Researcher: The target is immunity protein 35 of a polymorphic toxin system, from Micromonosporaceae: MVSLDEARAAAERFLDLQVRPQHPYTVVILGEYVEDEGDAWLFPYNGTGYIERNDPTEMMLGNYPIRVLKETGAADFSEQ

The starting antibody Fv, numbered sequentially along each chain, is: VH: EVTLKESGPALVKPTQTLTLTCTFSGFSFSHYGMAMGWIRQPPGKALEWLANIASEDSKWYNPSLKNRLTISKDTSKNQVVLTMTNMDPVDTATYYCARYGDRSIKVWGQGTMVTVSS VL: DIQMTQSPSSLSASVGDRVTITCLASEDIGNEVAWYQQKPGKAPKLLIYAADYLESGVPSRFSGSGSGTDYTLTISSLQPEDFATYYCQQLLVAMVTFGGGTKVEIK

Predicted complex (target, then binder):
């Protein structure tokens, strides 16, 4: 099983590979909104301009939290 | 199974306010970053985005229509509501509810046709 | 805001044809484009997201490509059920924008 810190590091790597290259603004994990699903952690993320300044040009829409499995540390987009 | 259903009047007179309700099922609109919205399509014409709302209550409107639109949600009823003021015959269209997902609109409602005429 | 210019506005094709539809964004949208199919009287249906990811359940004859400002939807061998109108959409920012649509008709 991975720790929360290890899971957050996995989520950061996932953002670096799958999200940040496609966005011209800074993207961060919202640490205060991390959720525990029992078998996984959910890491919400968005643009700092949206989070800090309500800037609509830095808001991602419909970006589901990154889901990191506690057993393996595997990261992927969460699905609804 | 995720479903979205639009409801509201089929006929509206010019100058009236349109209120459309999207009732959804199969998910909770509660996780940070989830989003829903409204799109319309006049007969024979292209899709036009109207408004989006996030689960954290951030709201965005088509700039050409923003003074006429209000989007809101009622999470206790699993509803997203669009209000559009000062309706005109050019606003005749099918109105769709939408749920966003992985960098796309994942789920569309069936749409509701609204006709604006005297 | 970001404009999406879709071309052609319509085309005629036969079953088995290769069809390509293009969208030009007014600025770099970083592959944040989705493609939808719409049949008459029906809601649109997602085909492709993030420029080239195929939605689950969508036939492999559909593919997306492109980068920067130029994006393409390709149908490798047109089937009878593919006669529809196709739309692109940018989702880089919260104020999303649709292309004008491409109607694919039977020749």
């Amino acid at each position: 099983m991975v720790s929360l810190d290890e899971a957050r590091a996995a989520a950061e790597r996932f953002l670096d590979l799958q999200v940040r290259p496609q966005h011209p603004y800074t993207v961060v994990i919202l640490g205060e909104y991390v959720e525990d699903e029992g078998d996984a952690w959910l890491f919400p993320y968005n643009g700092t301009g949206y989070i800090e300044r309500n800037d609509p040009t830095e808001m991602m829409l419909g970006n589901y939290p990154i889901r990191v499995l506690k057993e393996t540390g595997a990261a992927d987009f969460s699905e609804q | 199974e995720v479903t979205l259903k639009e409801s509201g009047p089929a006929l509206v007179k010019p100058t009236q306010t349109l209120t459309l309700t999207c009732t959804f099922s199969g998910f909770s609109f509660s996780h940070y970053g989830m989003a829903m919205g409204w799109i319309r399509q006049p007969p024979g014409k292209a899709l036009e985005w109207l408004a989006n709302i996030a689960s954290e209550d951030s709201k965005w409107y088509n700039p050409s229509l923003k003074n006429r639109l209000t989007i809101s949600k009622d999470t206790s009823k699993n509803q997203v509501v669009l209000t559009m003021t000062n309706m005109d015959p050019v606003d005749t269209a099918t109105y769709y509810c939408a749920r966003y997902g992985d960098r796309s609109i994942k789920v569309w409602g069936q749409g509701t046709m609204v006709t604006v005429s005297s | 805001d970001i404009q999406m210019t879709q071309s052609p506005s319509s085309l005629s094709a036969s079953v088995g044809d290769r069809v390509t539809i293009t969208c030009l964004a007014s600025e770099d949208i970083g592959n944040e484009v989705a493609w939808y199919q719409q049949k008459p009287g029906k809601a649109p249906k997602l085909l492709i997201y993030a420029a080239d990811y195929l939605e689950s359940g969508v036939p492999s004859r559909f593919s997306g490509s492109g980068s920067g400002t130029d994006y393409t939807l390709t149908i490798s061998s047109l089937q009878p059920e593919d006669f529809a109108t196709y739309y692109c959409q940018q989702l880089l920012v919260a104020m999303v924008t649709f292309g004008g649509g491409t109607k694919v008709e039977i020749k």

Modeller: None of these binders has been made or tested; all structures and binding effects are predictions.

Researcher: The first variant is heavy-chain Met34→Leu + Arg103→Ser. Met34 rests against target Tyr64, while Arg103 hydrogen-bonds to target Gln22 and contacts Phe77. What happens?

Modeller: The prediction is about level, so the start remains the baseline. Leu34 still meets target Tyr64, but Ser103 has no lasting contact. Light-chain hydrogen bonds to target Tyr25 and Met59 disappear while one to His23 forms, perhaps compensating in part.

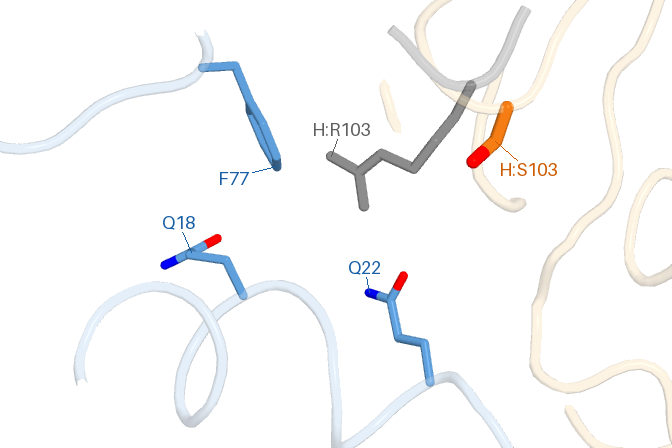
Heavy-chain Arg103→Ser, with the old side chain gray, the new one orange, and target Gln18, Gln22 and Phe77 blue. Throughout, dashed lines are the polar contacts of just the one model drawn; the text follows the consensus of the predictions, so the two can differ.

Researcher: What about heavy-chain Asp102→Arg, in CDR-H3? The aspartate only grazes target Gly62 and Phe77.

Modeller: It outperforms the start by a wide margin in silico and becomes the baseline. Arg102 lies against target Phe77 and makes backbone hydrogen bonds to Gly62 and Glu79, while heavy-chain Gly33 gains one to target Asn63. A long, positive side chain probably suits this aromatic and acidic patch better than a short, negative one.

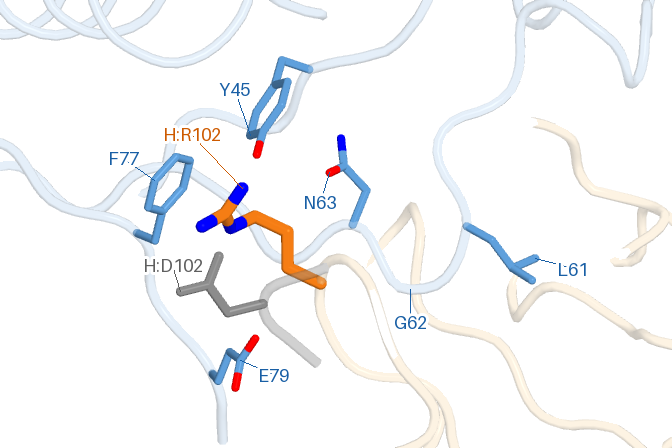
Heavy-chain Asp102→Arg near target Gly62, Phe77 and Glu79.

Researcher: Light-chain Leu92 brushes target Met59. How does Leu92→Phe fare?

Modeller: Predicted binding hardly moves, and leucine stays. Phe92 reaches target Pro24, but that contact appears to add little.

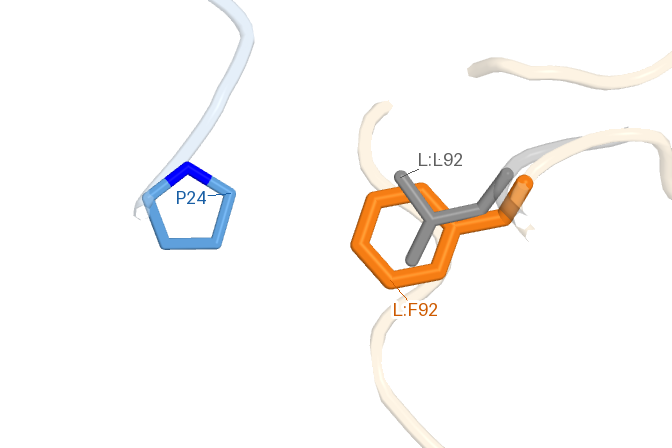
Light-chain Leu92→Phe beside target Pro24.

Researcher: And light-chain Val96→Lys, where the valine just reaches target Leu61?

Modeller: That comes out behind in the prediction. Lys96 contacts target Leu61, but heavy-chain Tyr100 no longer does. Trading an aromatic neighbour for a charged one probably suits this hydrophobic residue poorly.

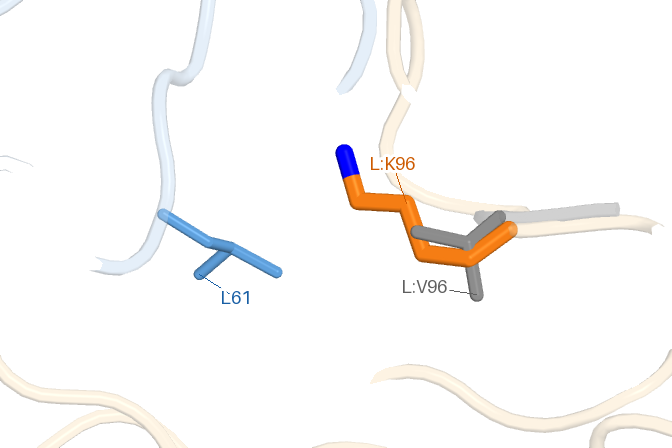
Light-chain Val96→Lys beside target Leu61.

Researcher: Heavy-chain Asn52, in CDR-H2, also has only a glancing contact with target Leu61. What does Asn52→Gly do?

Modeller: It is predicted to destabilize the complex greatly. Gly52 makes no persistent contact. Target Leu61 gains other partners but loses heavy-chain Ala35, and the bond from heavy-chain Gly33 to target Asn63 goes. Asparagine may support the surrounding loops in a way that flexible glycine cannot.

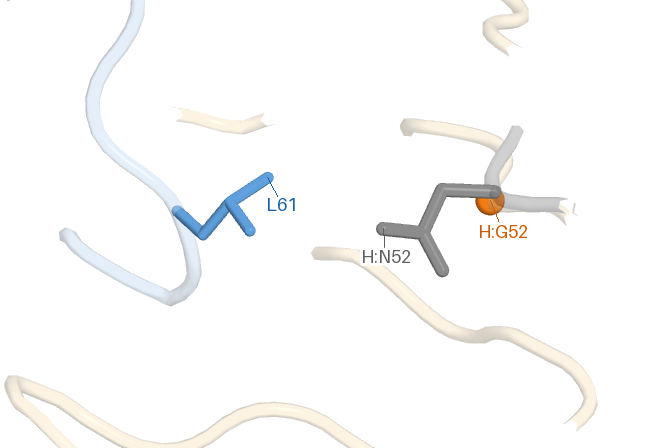
Heavy-chain Asn52→Gly near target Leu61.

Researcher: How about heavy-chain Ser28→Leu, in CDR-H1? The serine has no regular partner on the target.

Modeller: The two are roughly tied in silico, so serine stays. Leucine finds no partner either, presumably because it sits too far away.

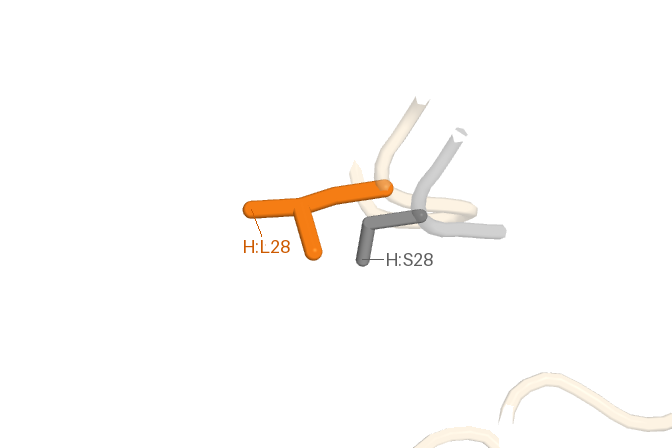
Heavy-chain Ser28→Leu, with no target residue close enough to draw.

Researcher: Heavy-chain Gly33 hydrogen-bonds, backbone to backbone, with target Gly62 and Asn63. What follows from Gly33→Asn?

Modeller: This variant is expected to be a weaker binder. Asn33 adds hydrogen bonds to target Asn46 and the Tyr45 backbone, and keeps the one to Gly62. It touches target Asn63 but loses that backbone bond, suggesting that a side chain here disturbs the close fit glycine allows.

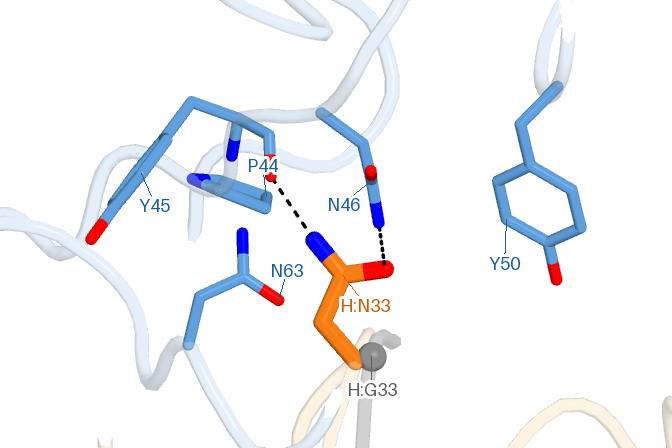
Heavy-chain Gly33→Asn among target Tyr45, Asn46 and Asn63.

Researcher: Light-chain Val93, in CDR-L3, leans on target Thr57. What about Val93→Ser?

Modeller: It comes out ahead in the prediction and is carried into the baseline. Ser93 only skims target Pro56 and Thr57, so the contacts do not explain the gain. A small polar residue may simply sit more comfortably here.

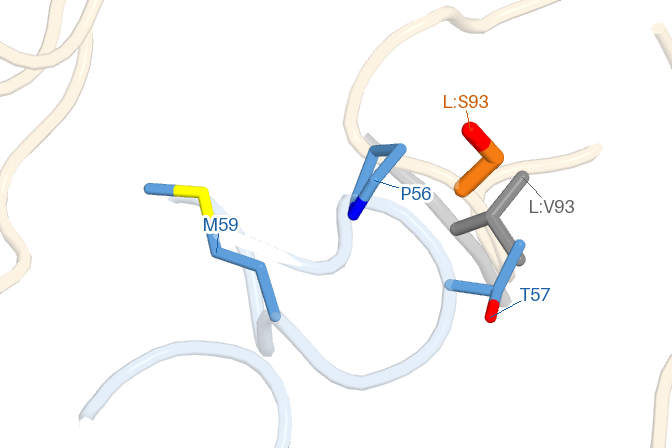
Light-chain Val93→Ser near target Pro56, Thr57 and Met59.

Researcher: Next door, light-chain Ala94 nestles against target Pro56 and Met59, with a backbone hydrogen bond to Pro56. How does Ala94→Met compare?

Modeller: It underperforms severely in silico. Met94 touches the same residues and reaches target Leu61, but the hydrogen bond is gone. The extra bulk probably pushes the loop out of position.

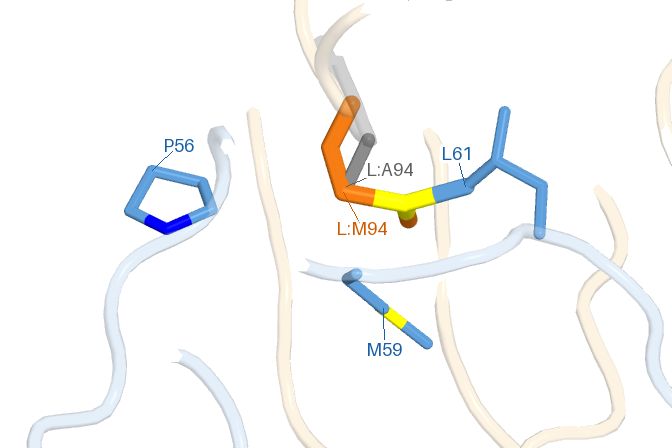
Light-chain Ala94→Met with target Pro56, Met59 and Leu61.

Researcher: Consider heavy-chain Tyr32→Ile + Arg103→Leu. Tyr32 sits among target Leu30, Tyr33 and Tyr50, and Arg103 lies along target Gln22, hydrogen-bonding to it.

Modeller: A much weaker binder is expected. Ile32 retains only target Tyr33, while Leu103 leaves target Gln22 and scarcely reaches Leu61. Since the variant containing Ser103 holds level, I suspect the missing aromatic ring, but neither change is isolated.

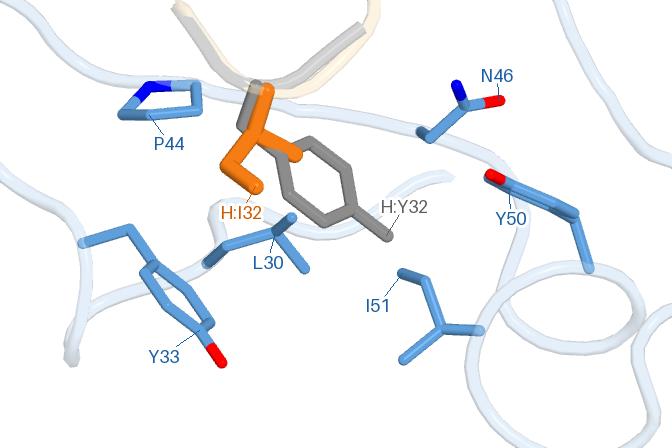
Heavy-chain Tyr32→Ile among target Leu30, Tyr33 and Tyr50.

Researcher: Back at light-chain Ala94, against target Pro56 and Met59, what does Ala94→Ser give?

Modeller: It falls behind the baseline in the prediction. Ser94 keeps the same neighbours and the backbone bond, so the contacts offer no explanation. Placing a hydroxyl between nonpolar side chains may carry a cost.

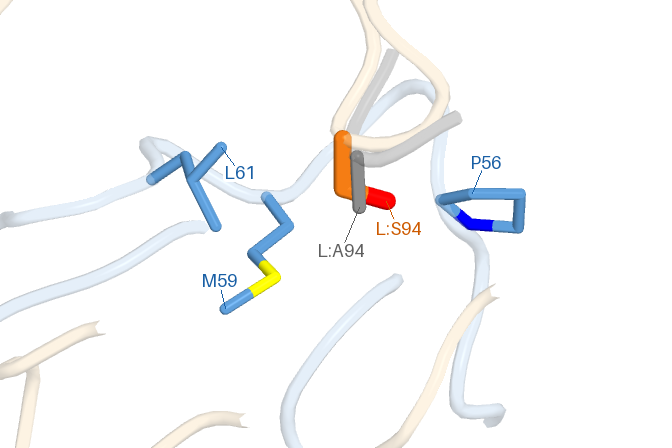
Light-chain Ala94→Ser with target Pro56, Met59 and Leu61.

Researcher: What of heavy-chain Lys106→His + light-chain Ser93→Gln? Lys106 rests on target Glu79, and Ser93 skims target Pro56 and Thr57.

Modeller: Together they are predicted to destabilize the complex substantially. His106 leaves target Glu79 and only grazes Gln80, while Gln93 settles against target Thr57. Heavy-chain Arg102 gains a salt bridge to target Glu79, but heavy-chain Tyr32 loses target Tyr50 and heavy-chain Gly33 loses its bond to target Gly62. Lost charge at 106, added bulk at 93, or both could be responsible.

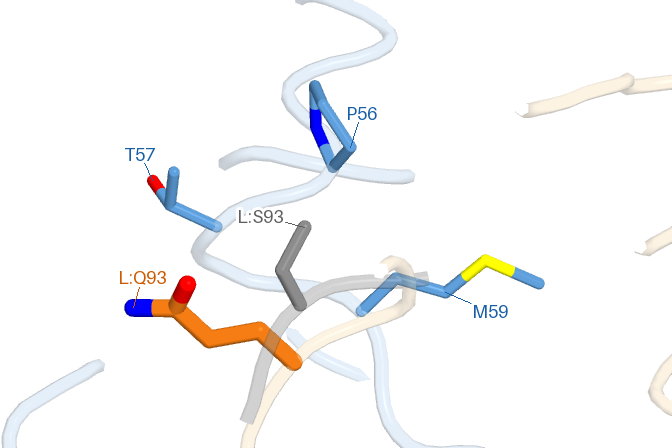
Light-chain Ser93→Gln near target Pro56, Thr57 and Met59.

Researcher: Take heavy-chain Tyr32→Phe + Arg103→Tyr. Again, Tyr32 touches target Leu30, Tyr33 and Tyr50, and Arg103 bonds to target Gln22.

Modeller: Computed binding is much the same, and the baseline stands. Phe32 keeps those neighbours and adds target Pro44, while Tyr103 also hydrogen-bonds to target Gln22. Each replacement seems able to do its predecessor's job.

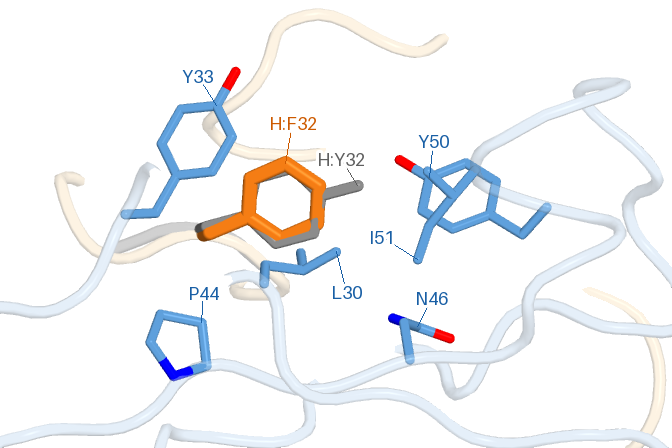
Heavy-chain Tyr32→Phe among target Leu30, Tyr33, Pro44 and Tyr50.

Researcher: And heavy-chain Ser30→Arg + light-chain Gly30→Tyr? The serine has no lasting contact, and the glycine brushes target Gln22.

Modeller: The pair outperforms the baseline in silico, and both changes are kept. Heavy-chain Arg30 forms a salt bridge with target Glu35, light-chain Tyr30 lies against target Pro24, and heavy-chain Met34 gains a backbone bond to target Asn63. Charge pairing and an aromatic ring against proline could each help, though their shares cannot be separated.

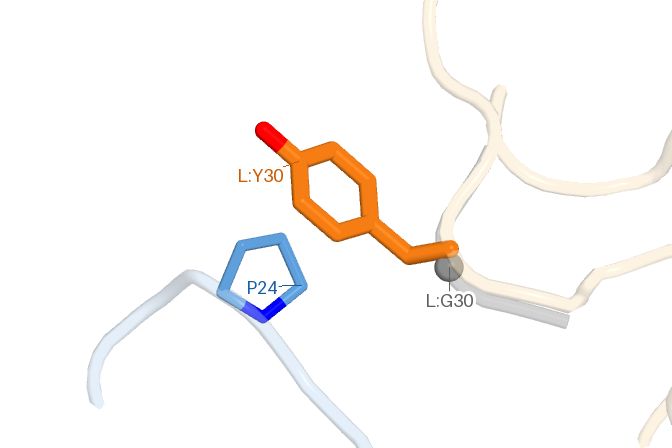
Light-chain Gly30→Tyr beside target Pro24.

Researcher: Heavy-chain Ala35 contacts target Leu61, and heavy-chain Lys106 now just reaches target Gln80. How does Ala35→Leu + Lys106→His do?

Modeller: It underperforms in silico. Leu35 still meets target Leu61, and His106 grazes target Glu79. However, heavy-chain Tyr100 loses target Leu61, and backbone bonds from heavy-chain Met34 and Arg102 to target Asn63 and Gly62 disappear. Crowding by leucine is plausible, but histidine may contribute, since both variants carrying it fall behind.

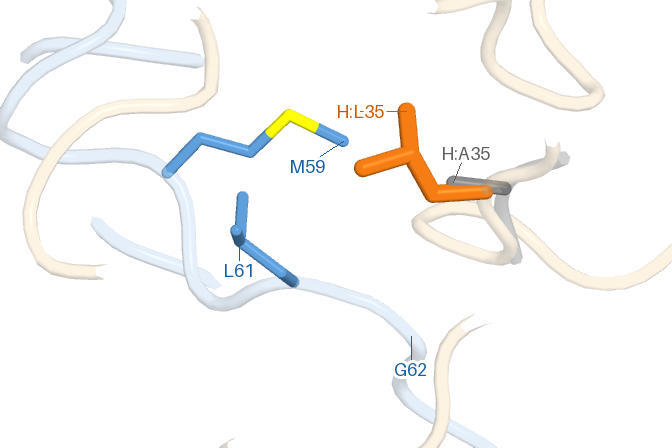
Heavy-chain Ala35→Leu near target Met59, Leu61 and Gly62.

Researcher: What about heavy-chain Tyr32→Phe alone? The tyrosine now touches target Leu30, Tyr33, Tyr50 and Ile51.

Modeller: Predicted binding is essentially unchanged, so tyrosine stays. Phe32 keeps all those contacts, suggesting that the ring matters and the hydroxyl is dispensable.

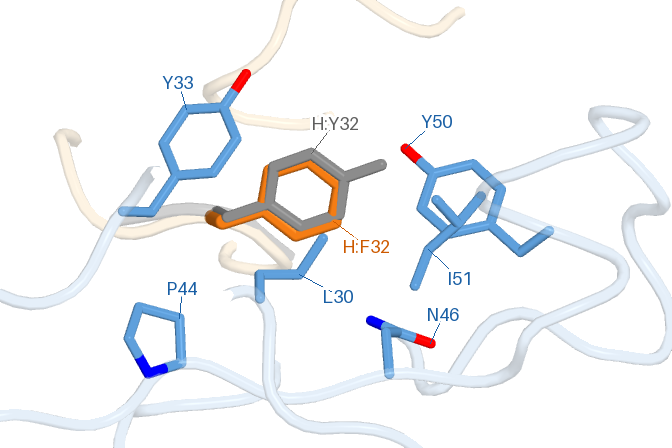
Heavy-chain Tyr32→Phe among target Leu30, Tyr33, Tyr50 and Ile51.

Researcher: Which design ranks highest overall?

Modeller: The one carrying heavy-chain Ser30→Arg + Asp102→Arg and light-chain Gly30→Tyr + Val93→Ser. Its interface is modelled with confidence, and it is expected to be a far stronger binder than the start: VH: EVTLKESGPALVKPTQTLTLTCTFSGFSFRHYGMAMGWIRQPPGKALEWLANIASEDSKWYNPSLKNRLTISKDTSKNQVVLTMTNMDPVDTATYYCARYGRRSIKVWGQGTMVTVSS VL: DIQMTQSPSSLSASVGDRVTITCLASEDIYNEVAWYQQKPGKAPKLLIYAADYLESGVPSRFSGSGSGTDYTLTISSLQPEDFATYYCQQLLSAMVTFGGGTKVEIK

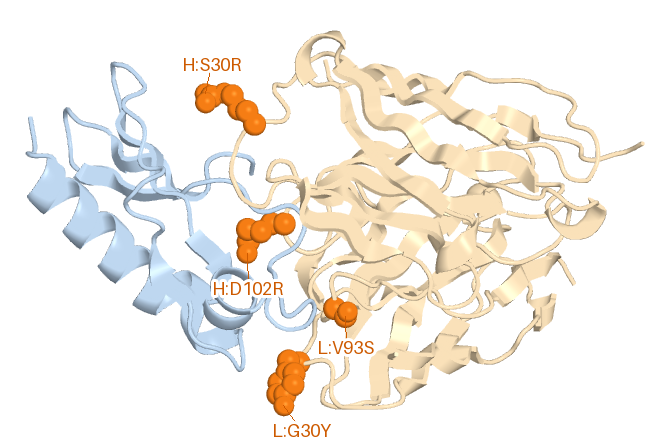
The final complex, with the target pale blue, the binder pale orange, and side chains that differ from the start as orange spheres.

Researcher: So what does this target want from a binder?

Modeller: The predictions favor a close fit around target Leu61 to Tyr64, with backbone hydrogen bonds from heavy-chain Gly33, Met34 and Arg102, and nonpolar contact from heavy-chain Ala35 and Tyr100. Target Tyr50 is held by heavy-chain Glu56, Ser58, Trp60 and an aromatic ring at 32, either tyrosine or phenylalanine.

They also favor positive side chains near target Glu79 and Glu35. The clearest case is heavy-chain Arg102, which covers target Phe77, while heavy-chain Arg99 and Arg30 supply salt bridges. The support for Arg30 is shared with light-chain Tyr30, against target Pro24. Near target Pro56, small light-chain residues are preferred: serine at 93 and alanine at 94.

Heavy-chain 28 and light-chain 92 tolerate the changes tried. The predictions argue against glycine at heavy-chain 52, lysine at light-chain 96, a larger or polar residue at light-chain 94 and, less certainly, leucine at heavy-chain 35 or histidine at 106. They also disfavor extra side-chain contacts that cost a snug backbone bond, as at heavy-chain 33 and light-chain 94.